The binder, a nanobody, covers a surface of holo-[acyl-carrier-protein] synthase where several β-strands run beside a short helix. The patch mixes aromatic and aliphatic side chains with charged groups and exposed backbone.

Target sequence: MILGLGMDLCEIDRIQRLLENDRDRFVRRIYTQGEAAYCAARRKPPAHFAARFAAKEAFLKALGKGWRLGWTQVEVVRGSSGKPDLFLTGKAAEAAARRGVRRIHLALTHTRETAAAVVVLEGESDGEGERGD

Starting nanobody: EVQLVESGGGVVQPGGSLRLSCAASGFTIPDYGNYWYRQAAGIERELIASNMPGGRTKYVDSVKGRFTISRDNSENTMYLQMNSLRAEDTGLYYCATLRSTEFYNEFVWGQGTLVTVSS

Numbering is sequential along each chain and follows no antibody scheme. In the starting design, the binder's first two recognition loops, CDR1 and CDR2, gather around target Phe87. Its framework meets the helix that carries target Ala93, Glu94, Ala97 and Arg98, while CDR3 lies along the strands bearing target Asp85 and Ile104. Every structure and binding outcome described here is computed, and none is measured.

## Step 1: Asn51Phe/Asn105Ile/Phe107Gln

The replacements Asn51Phe/Asn105Ile/Phe107Gln are strongly disfavored by the calculation relative to the starting design. In CDR2, Asn51 only grazes target Phe87. In CDR3, Asn105 hydrogen-bonds to target Asp85 and to the backbone of Leu86 and Ile104, while binder Phe107 rests against target Leu88, Ala96, Val101 and Arg102. The variant has no reliable bound pose. A hydrocarbon at a polar site and an amide at a largely nonpolar one are both plausible liabilities, but their effects cannot be separated.

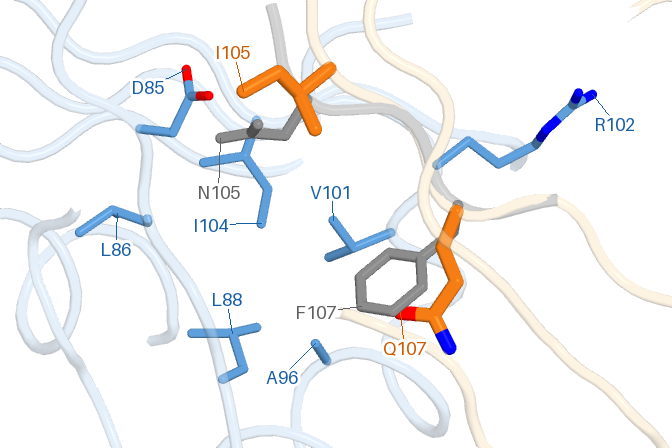
Asn105Ile/Phe107Gln overlaid on the earlier pose, with old side chains gray, new ones orange, and target residues, including Asp85, Leu88 and Val101, blue. The close-ups each come from a single predicted structure, whose polar contacts are dashed; the text goes by what most predictions agree on, which may be fewer bonds.

## Step 2: Asn105Tyr

With Asn105Tyr alone, predicted binding is reduced, and the starting design is kept. The small amide of asparagine sits closely against target Asp85 and the neighboring backbone. A phenol ring may be too bulky to take its place, although the variant's pose is too uncertain to show this.

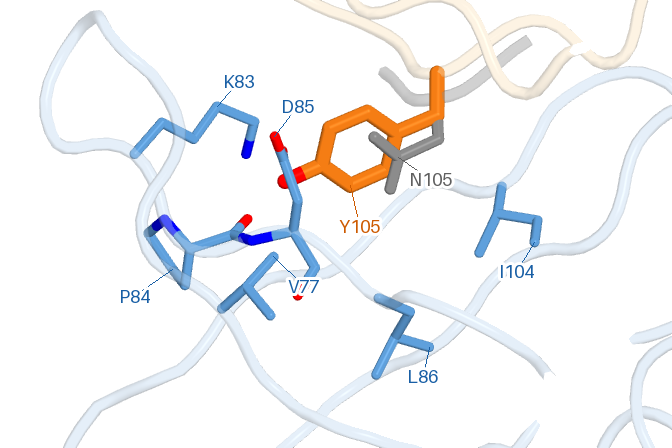
Asn105Tyr overlaid on the earlier pose near target Asp85, Leu86 and Ile104.

## Step 3: Asn105His

Asn105His is predicted to be severely damaging. Like the asparagine that bonds to target Asp85, histidine can donate and accept hydrogen bonds, yet no dependable complex emerges. The site probably selects for size and geometry as well as polarity.

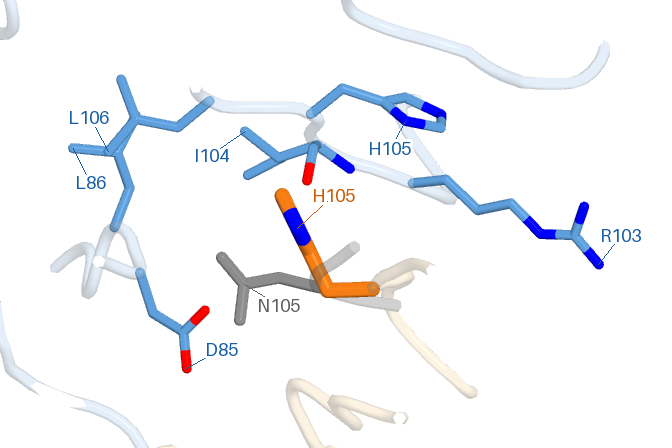
Asn105His overlaid on the earlier pose among target Asp85, Leu86 and Ile104.

## Step 4: Met52Leu/Phe103Ser/Asn105Asp

Predicted binding is greatly reduced by Met52Leu/Phe103Ser/Asn105Asp. In the starting design, Met52 of CDR2 lies on target Phe87 and Thr89, and Phe103 of CDR3 brushes target Lys83 and His105. The variant cannot be placed with confidence. Aspartate keeps the shape of binder Asn105 but would bring a negative charge beside target Asp85, so repulsion may contribute, along with any packing lost through the other replacements.

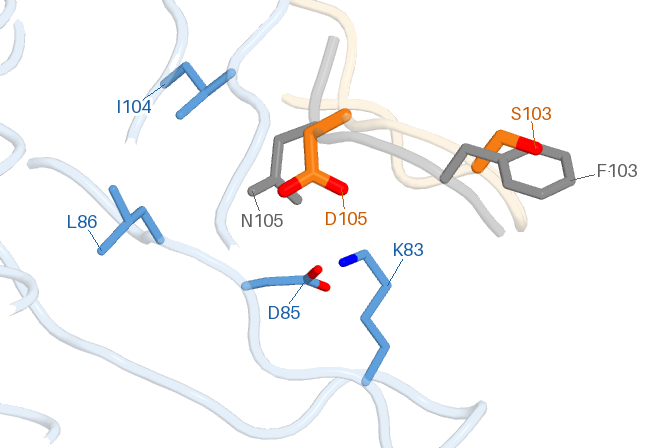
Phe103Ser/Asn105Asp overlaid on the earlier pose beside target Lys83, Asp85 and Ile104.

## Step 5: Pro53His

Pro53His, in CDR2, is favored by the calculation, and the variant becomes the best design so far. Proline packs against target Phe87, whereas histidine makes only glancing contact with that ring and with target Glu75. Elsewhere, binder Leu98 gains packing against target Ile104. The local contacts do not explain the benefit, which may reflect a small shift in how the nanobody sits.

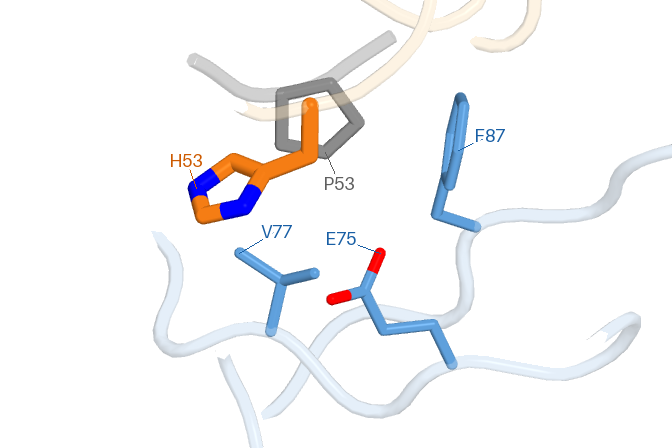
Pro53His with target Glu75, Val77 and Phe87.

## Step 6: Asn51Val/His53Asn/Leu98Phe

Compared with the His53 design, Asn51Val/His53Asn/Leu98Phe is heavily disfavored by the calculation and is not carried forward. Binder Asn51 and His53 touch the target only lightly, but Leu98 of CDR3 fits against target Leu88 and Ile104. A rigid phenyl ring could crowd that spot, or the CDR2 replacements could reshape their loop. Without a trustworthy pose, the cause remains open.

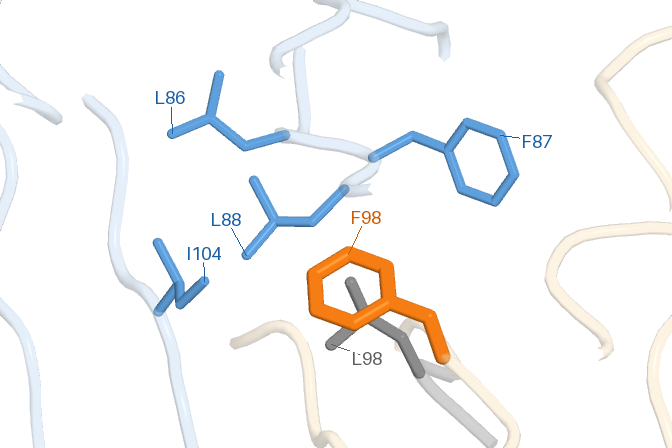
Leu98Phe with target Leu86, Phe87, Leu88 and Ile104.

## Step 7: His53Pro/Gly54Tyr/Lys58Tyr

With His53Pro/Gly54Tyr/Lys58Tyr, predicted binding is greatly improved, and all three replacements pass into the best design so far. Neither Gly54 nor Lys58 of CDR2 has a lasting contact with the target, whereas the new Tyr54 lies against target Gly34 and the new Tyr58 against target Gly90. Glycine lacks a side chain, which leaves its backbone accessible to a flat ring. The restored binder Pro53 now packs against target Glu75, Val77 and Phe87.

Neighboring binder residues also engage: Leu47 packs against target Thr89, Ser50 hydrogen-bonds to the same threonine, and Arg56 forms a salt bridge with target Glu75. In exchange, binder Leu98 leaves target Leu88 and Ile104, and binder Glu106 loses its salt bridge to target Arg103. The broader CDR2 contact seems to outweigh these losses, though the credit belongs to the replacements as a set.

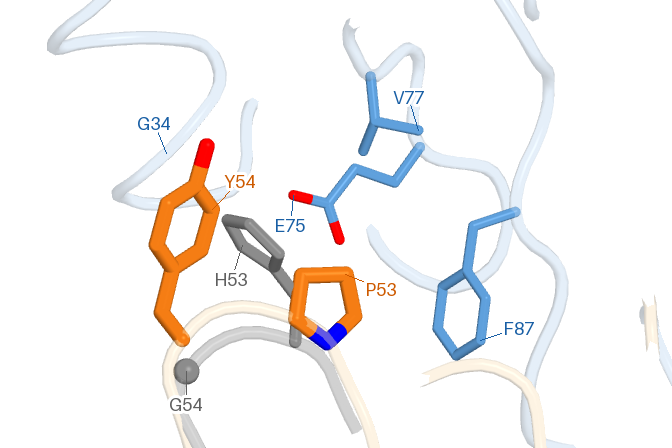
His53Pro/Gly54Tyr with target Gly34, Glu75, Val77 and Phe87.

## Step 8: Arg56Phe

Made in this new design, Arg56Phe is predicted to be highly damaging. The CDR2 arginine pairs with target Glu75, while phenylalanine, which has no charge to offer, rests on target Gln33. Binder Glu106 regains its salt bridge to target Arg103 without rescuing the variant, which suggests that the pairing with Glu75 is the more valuable one.

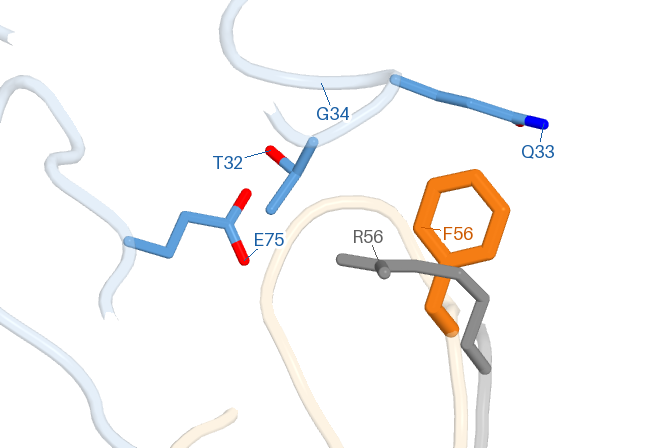
Arg56Phe with target Thr32, Gln33, Gly34 and Glu75.

## Step 9: Tyr54Leu/Thr101Ile/Tyr104Trp

The calculation strongly disfavors Tyr54Leu/Thr101Ile/Tyr104Trp. Beforehand, binder Tyr54 covers target Gly34, and binder Thr101 skims target Lys83. Tyr104 of CDR3 lies against target Arg103 and His105 and hydrogen-bonds to the arginine. Leucine gives up a flat ring, and tryptophan trades a hydroxyl for extra bulk. Either could matter, but the variant yields no reliable complex to distinguish them.

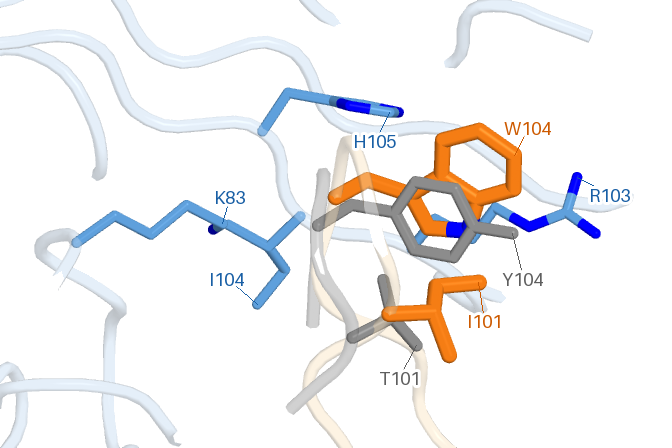
Thr101Ile/Tyr104Trp with target Lys83, Arg103 and His105.

## Step 10: Tyr58Ala

Tyr58Ala reduces predicted binding. The tyrosine reaches the target loop at Gly90, whereas alanine keeps no stable contact, and added packing between binder Phe107 and target Ala96 does not compensate. This single replacement indicates that the Tyr58 side chain contributes in its own right, probably by covering the loop.

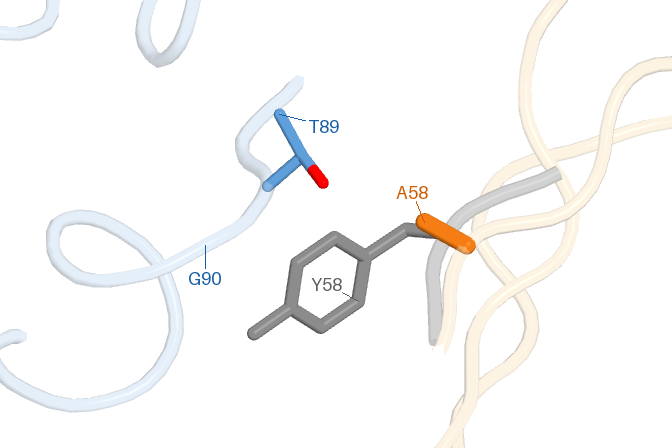
Tyr58Ala with target Thr89 and Gly90.

## Step 11: Pro53Tyr

Predicted binding falls sharply with Pro53Tyr. Proline fits compactly against target Glu75, Val77 and Phe87 and restricts the CDR2 backbone. The much larger tyrosine may overfill this space or alter the loop, although no bound arrangement is clear enough to confirm either idea.

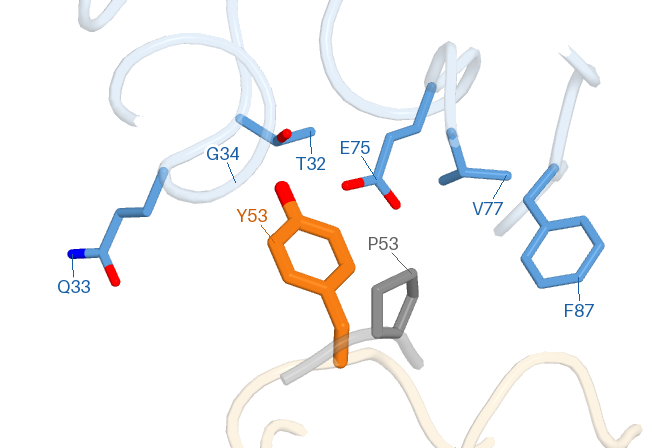
Pro53Tyr with target Gly34, Glu75, Val77 and Phe87.

## Step 12: Glu106Gln

Glu106Gln is predicted to be tolerated, with computed binding essentially unchanged, and the best design so far keeps glutamate. In that design, Glu106 of CDR3 leans on target Arg103 without a salt bridge. Glutamine only brushes target Arg102 and Arg103. Meanwhile, binder Leu98 gains packing against target Ile104, and binder Tyr32 loses its packing against target Val77. The negative charge appears dispensable here.

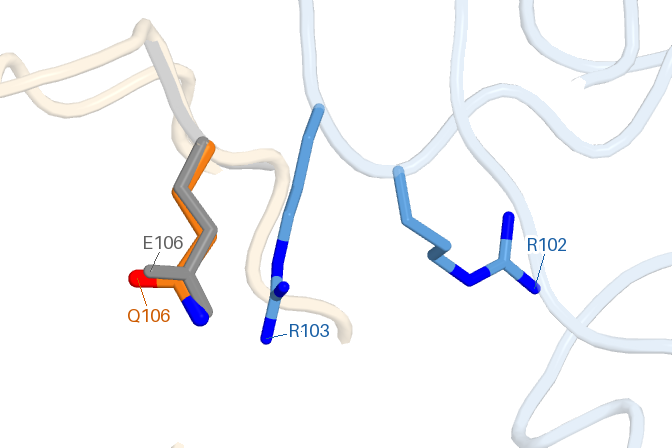
Glu106Gln with target Arg102 and Arg103.

## Step 13: Pro53Asn

Pro53Asn is strongly disfavored by the calculation. Proline's fit against target Glu75, Val77 and Phe87 gives way to an uncertain pose. Asparagine is small, so bulk alone cannot account for the results at this position. Proline's nonpolar ring or backbone restraint may matter in this version of CDR2, even though histidine is favored over it in the starting background.

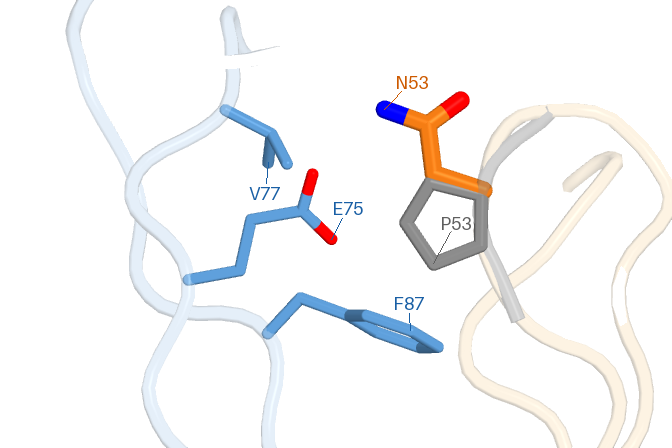
Pro53Asn with target Glu75, Val77 and Phe87.

## Step 14: Tyr54Glu/Tyr58Phe/Phe107Glu

Together, Tyr54Glu/Tyr58Phe/Phe107Glu are predicted to be very damaging. Phenylalanine preserves the ring that covers target Gly90, but one glutamate removes the ring over target Gly34, and the other would put a charge against target Leu88 and Val101. Stripping water from a carboxylate in such nonpolar surroundings is costly. That is one likely contributor, though the variant's own contacts cannot be established.

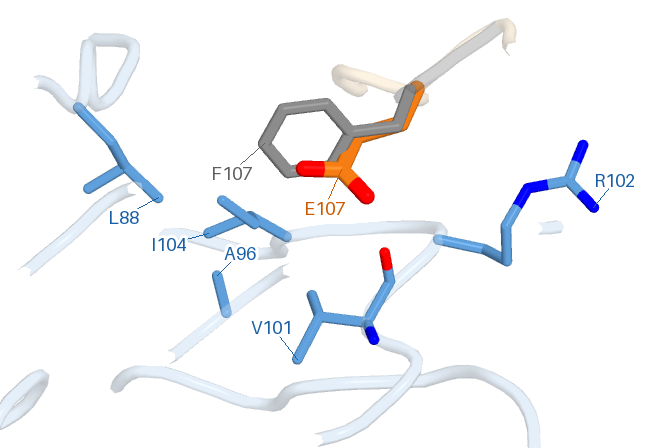
Phe107Glu overlaid on the earlier pose near target Leu88, Ala96, Val101 and Arg102.

## Step 15: Asn105Tyr

In the design carrying Tyr54 and Tyr58, Asn105Tyr greatly reduces predicted binding. Tyrosine keeps the backbone pairing with target Ile104, spreads across target Lys83, Asp85, Leu86, Ile104 and Leu106, and hydrogen-bonds to the backbone of target Pro84. However, asparagine's hydrogen bonds to target Asp85 and the Leu86 backbone are gone. Binder Tyr32 picks up a bond to that aspartate, and binder Phe107 gains contact with target Ala96. Wider contact apparently cannot substitute for the original, closely matched hydrogen bonds.

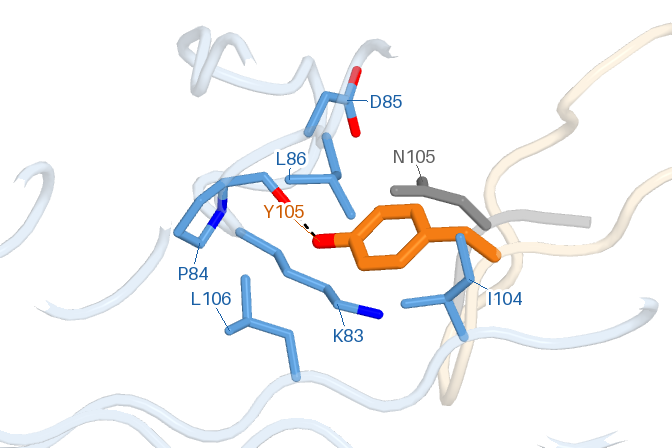
Asn105Tyr with target Pro84, Asp85, Leu86 and Ile104.

## Step 16: Asn105His

In the same background, the calculation heavily disfavors Asn105His. Histidine packs against target Asp85 and Ile104 and keeps the backbone pairing with the latter, while binder Phe107 again reaches target Ala96. As with tyrosine, the hydrogen bonds to target Asp85 and Leu86 disappear. This shared loss points to the asparagine amide as the feature that the site recognizes.

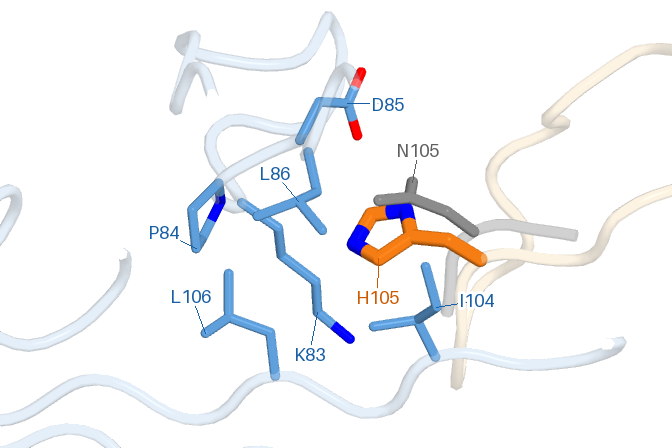
Asn105His with target Asp85, Leu86 and Ile104.

## Step 17: Tyr54Leu/Ser100Ala/Tyr104Arg

Tyr54Leu/Ser100Ala/Tyr104Arg brings a large reduction in predicted binding. Leucine removes the ring over target Gly34, and alanine lacks the hydroxyl of CDR3 Ser100, a residue that hydrogen-bonds to target Asp85. The new arginine would place a positive charge beside target Arg103. Each could be harmful, but the variant has no well-defined pose and none is tested alone.

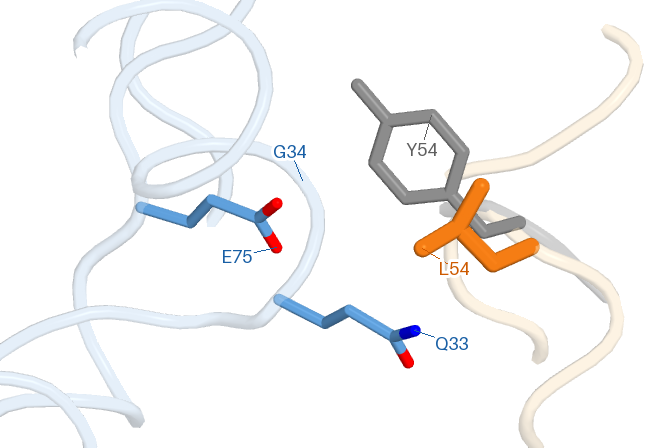
Tyr54Leu overlaid on the earlier pose near target Gln33, Gly34 and Glu75.

## Step 18: Pro53Thr/Ser100Tyr/Phe107Gly

Pro53Thr/Ser100Tyr/Phe107Gly is predicted to be severely damaging. It removes the proline beside target Phe87, puts a large ring where serine bonds to target Asp85, and deletes the side chain covering target Leu88 and Val101. No convincing complex results, so crowding at one site and lost packing at the others remain inferences.

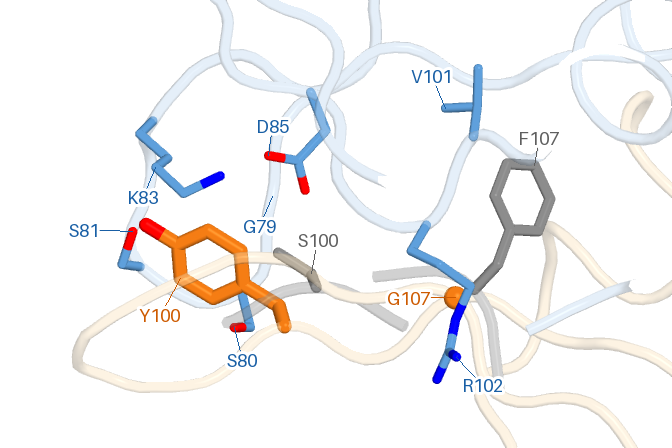
Ser100Tyr/Phe107Gly overlaid on the earlier pose near target Lys83, Asp85, Val101 and Arg102.

## The resulting interface

The best design overall is that of step 7. It differs from the starting nanobody by Gly54Tyr/Lys58Tyr, its predicted binding is greatly improved over the start, and its interface is modelled with confidence.

Final nanobody: EVQLVESGGGVVQPGGSLRLSCAASGFTIPDYGNYWYRQAAGIERELIASNMPYGRTYYVDSVKGRFTISRDNSENTMYLQMNSLRAEDTGLYYCATLRSTEFYNEFVWGQGTLVTVSS

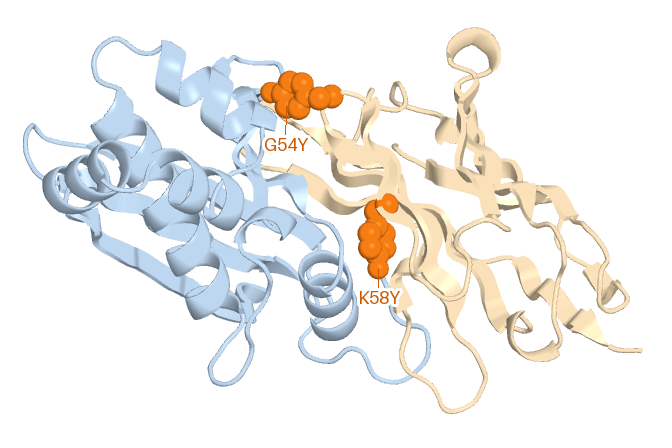
The whole final complex, with the target pale blue, the binder pale orange, and the side chains introduced by Gly54Tyr/Lys58Tyr as orange spheres.

Along the target's strands, the predictions favor small, well-placed polar groups. The clearest case is binder Asn105, which bonds to target Asp85 and nearby backbone, with binder Ser100 sharing the aspartate. Aromatic residues lie on either side of the asparagine: binder Tyr104 against target Arg103 and His105, and binder Phe107 against target Leu88 and Val101. Support for the serine and these two rings comes only from their contacts and from combined replacements. Binder position 106 accepts either glutamate or glutamine.

In CDR2, the predictions favor a positive Arg56 opposite target Glu75 and flat rings over exposed target glycines, with Tyr58 on Gly90 and, less directly supported, Tyr54 on Gly34. Alongside these tyrosines, compact Pro53 suits the patch around target Phe87, which binder Tyr32, Tyr35 and Met52 also cover. Framework residues Tyr37, Glu44, Leu47 and Trp109 meet the target helix, though their preferences are untested.

The calculations argue against rings at binder position 105, tyrosine or asparagine in place of Pro53, and removal of Arg56 or the Tyr58 ring. More tentatively, they disfavor a polar or absent side chain at binder position 107 and like charges facing target Asp85 or Arg103. On this surface, extra packing is not predicted to repay the loss of well-matched hydrogen bonds.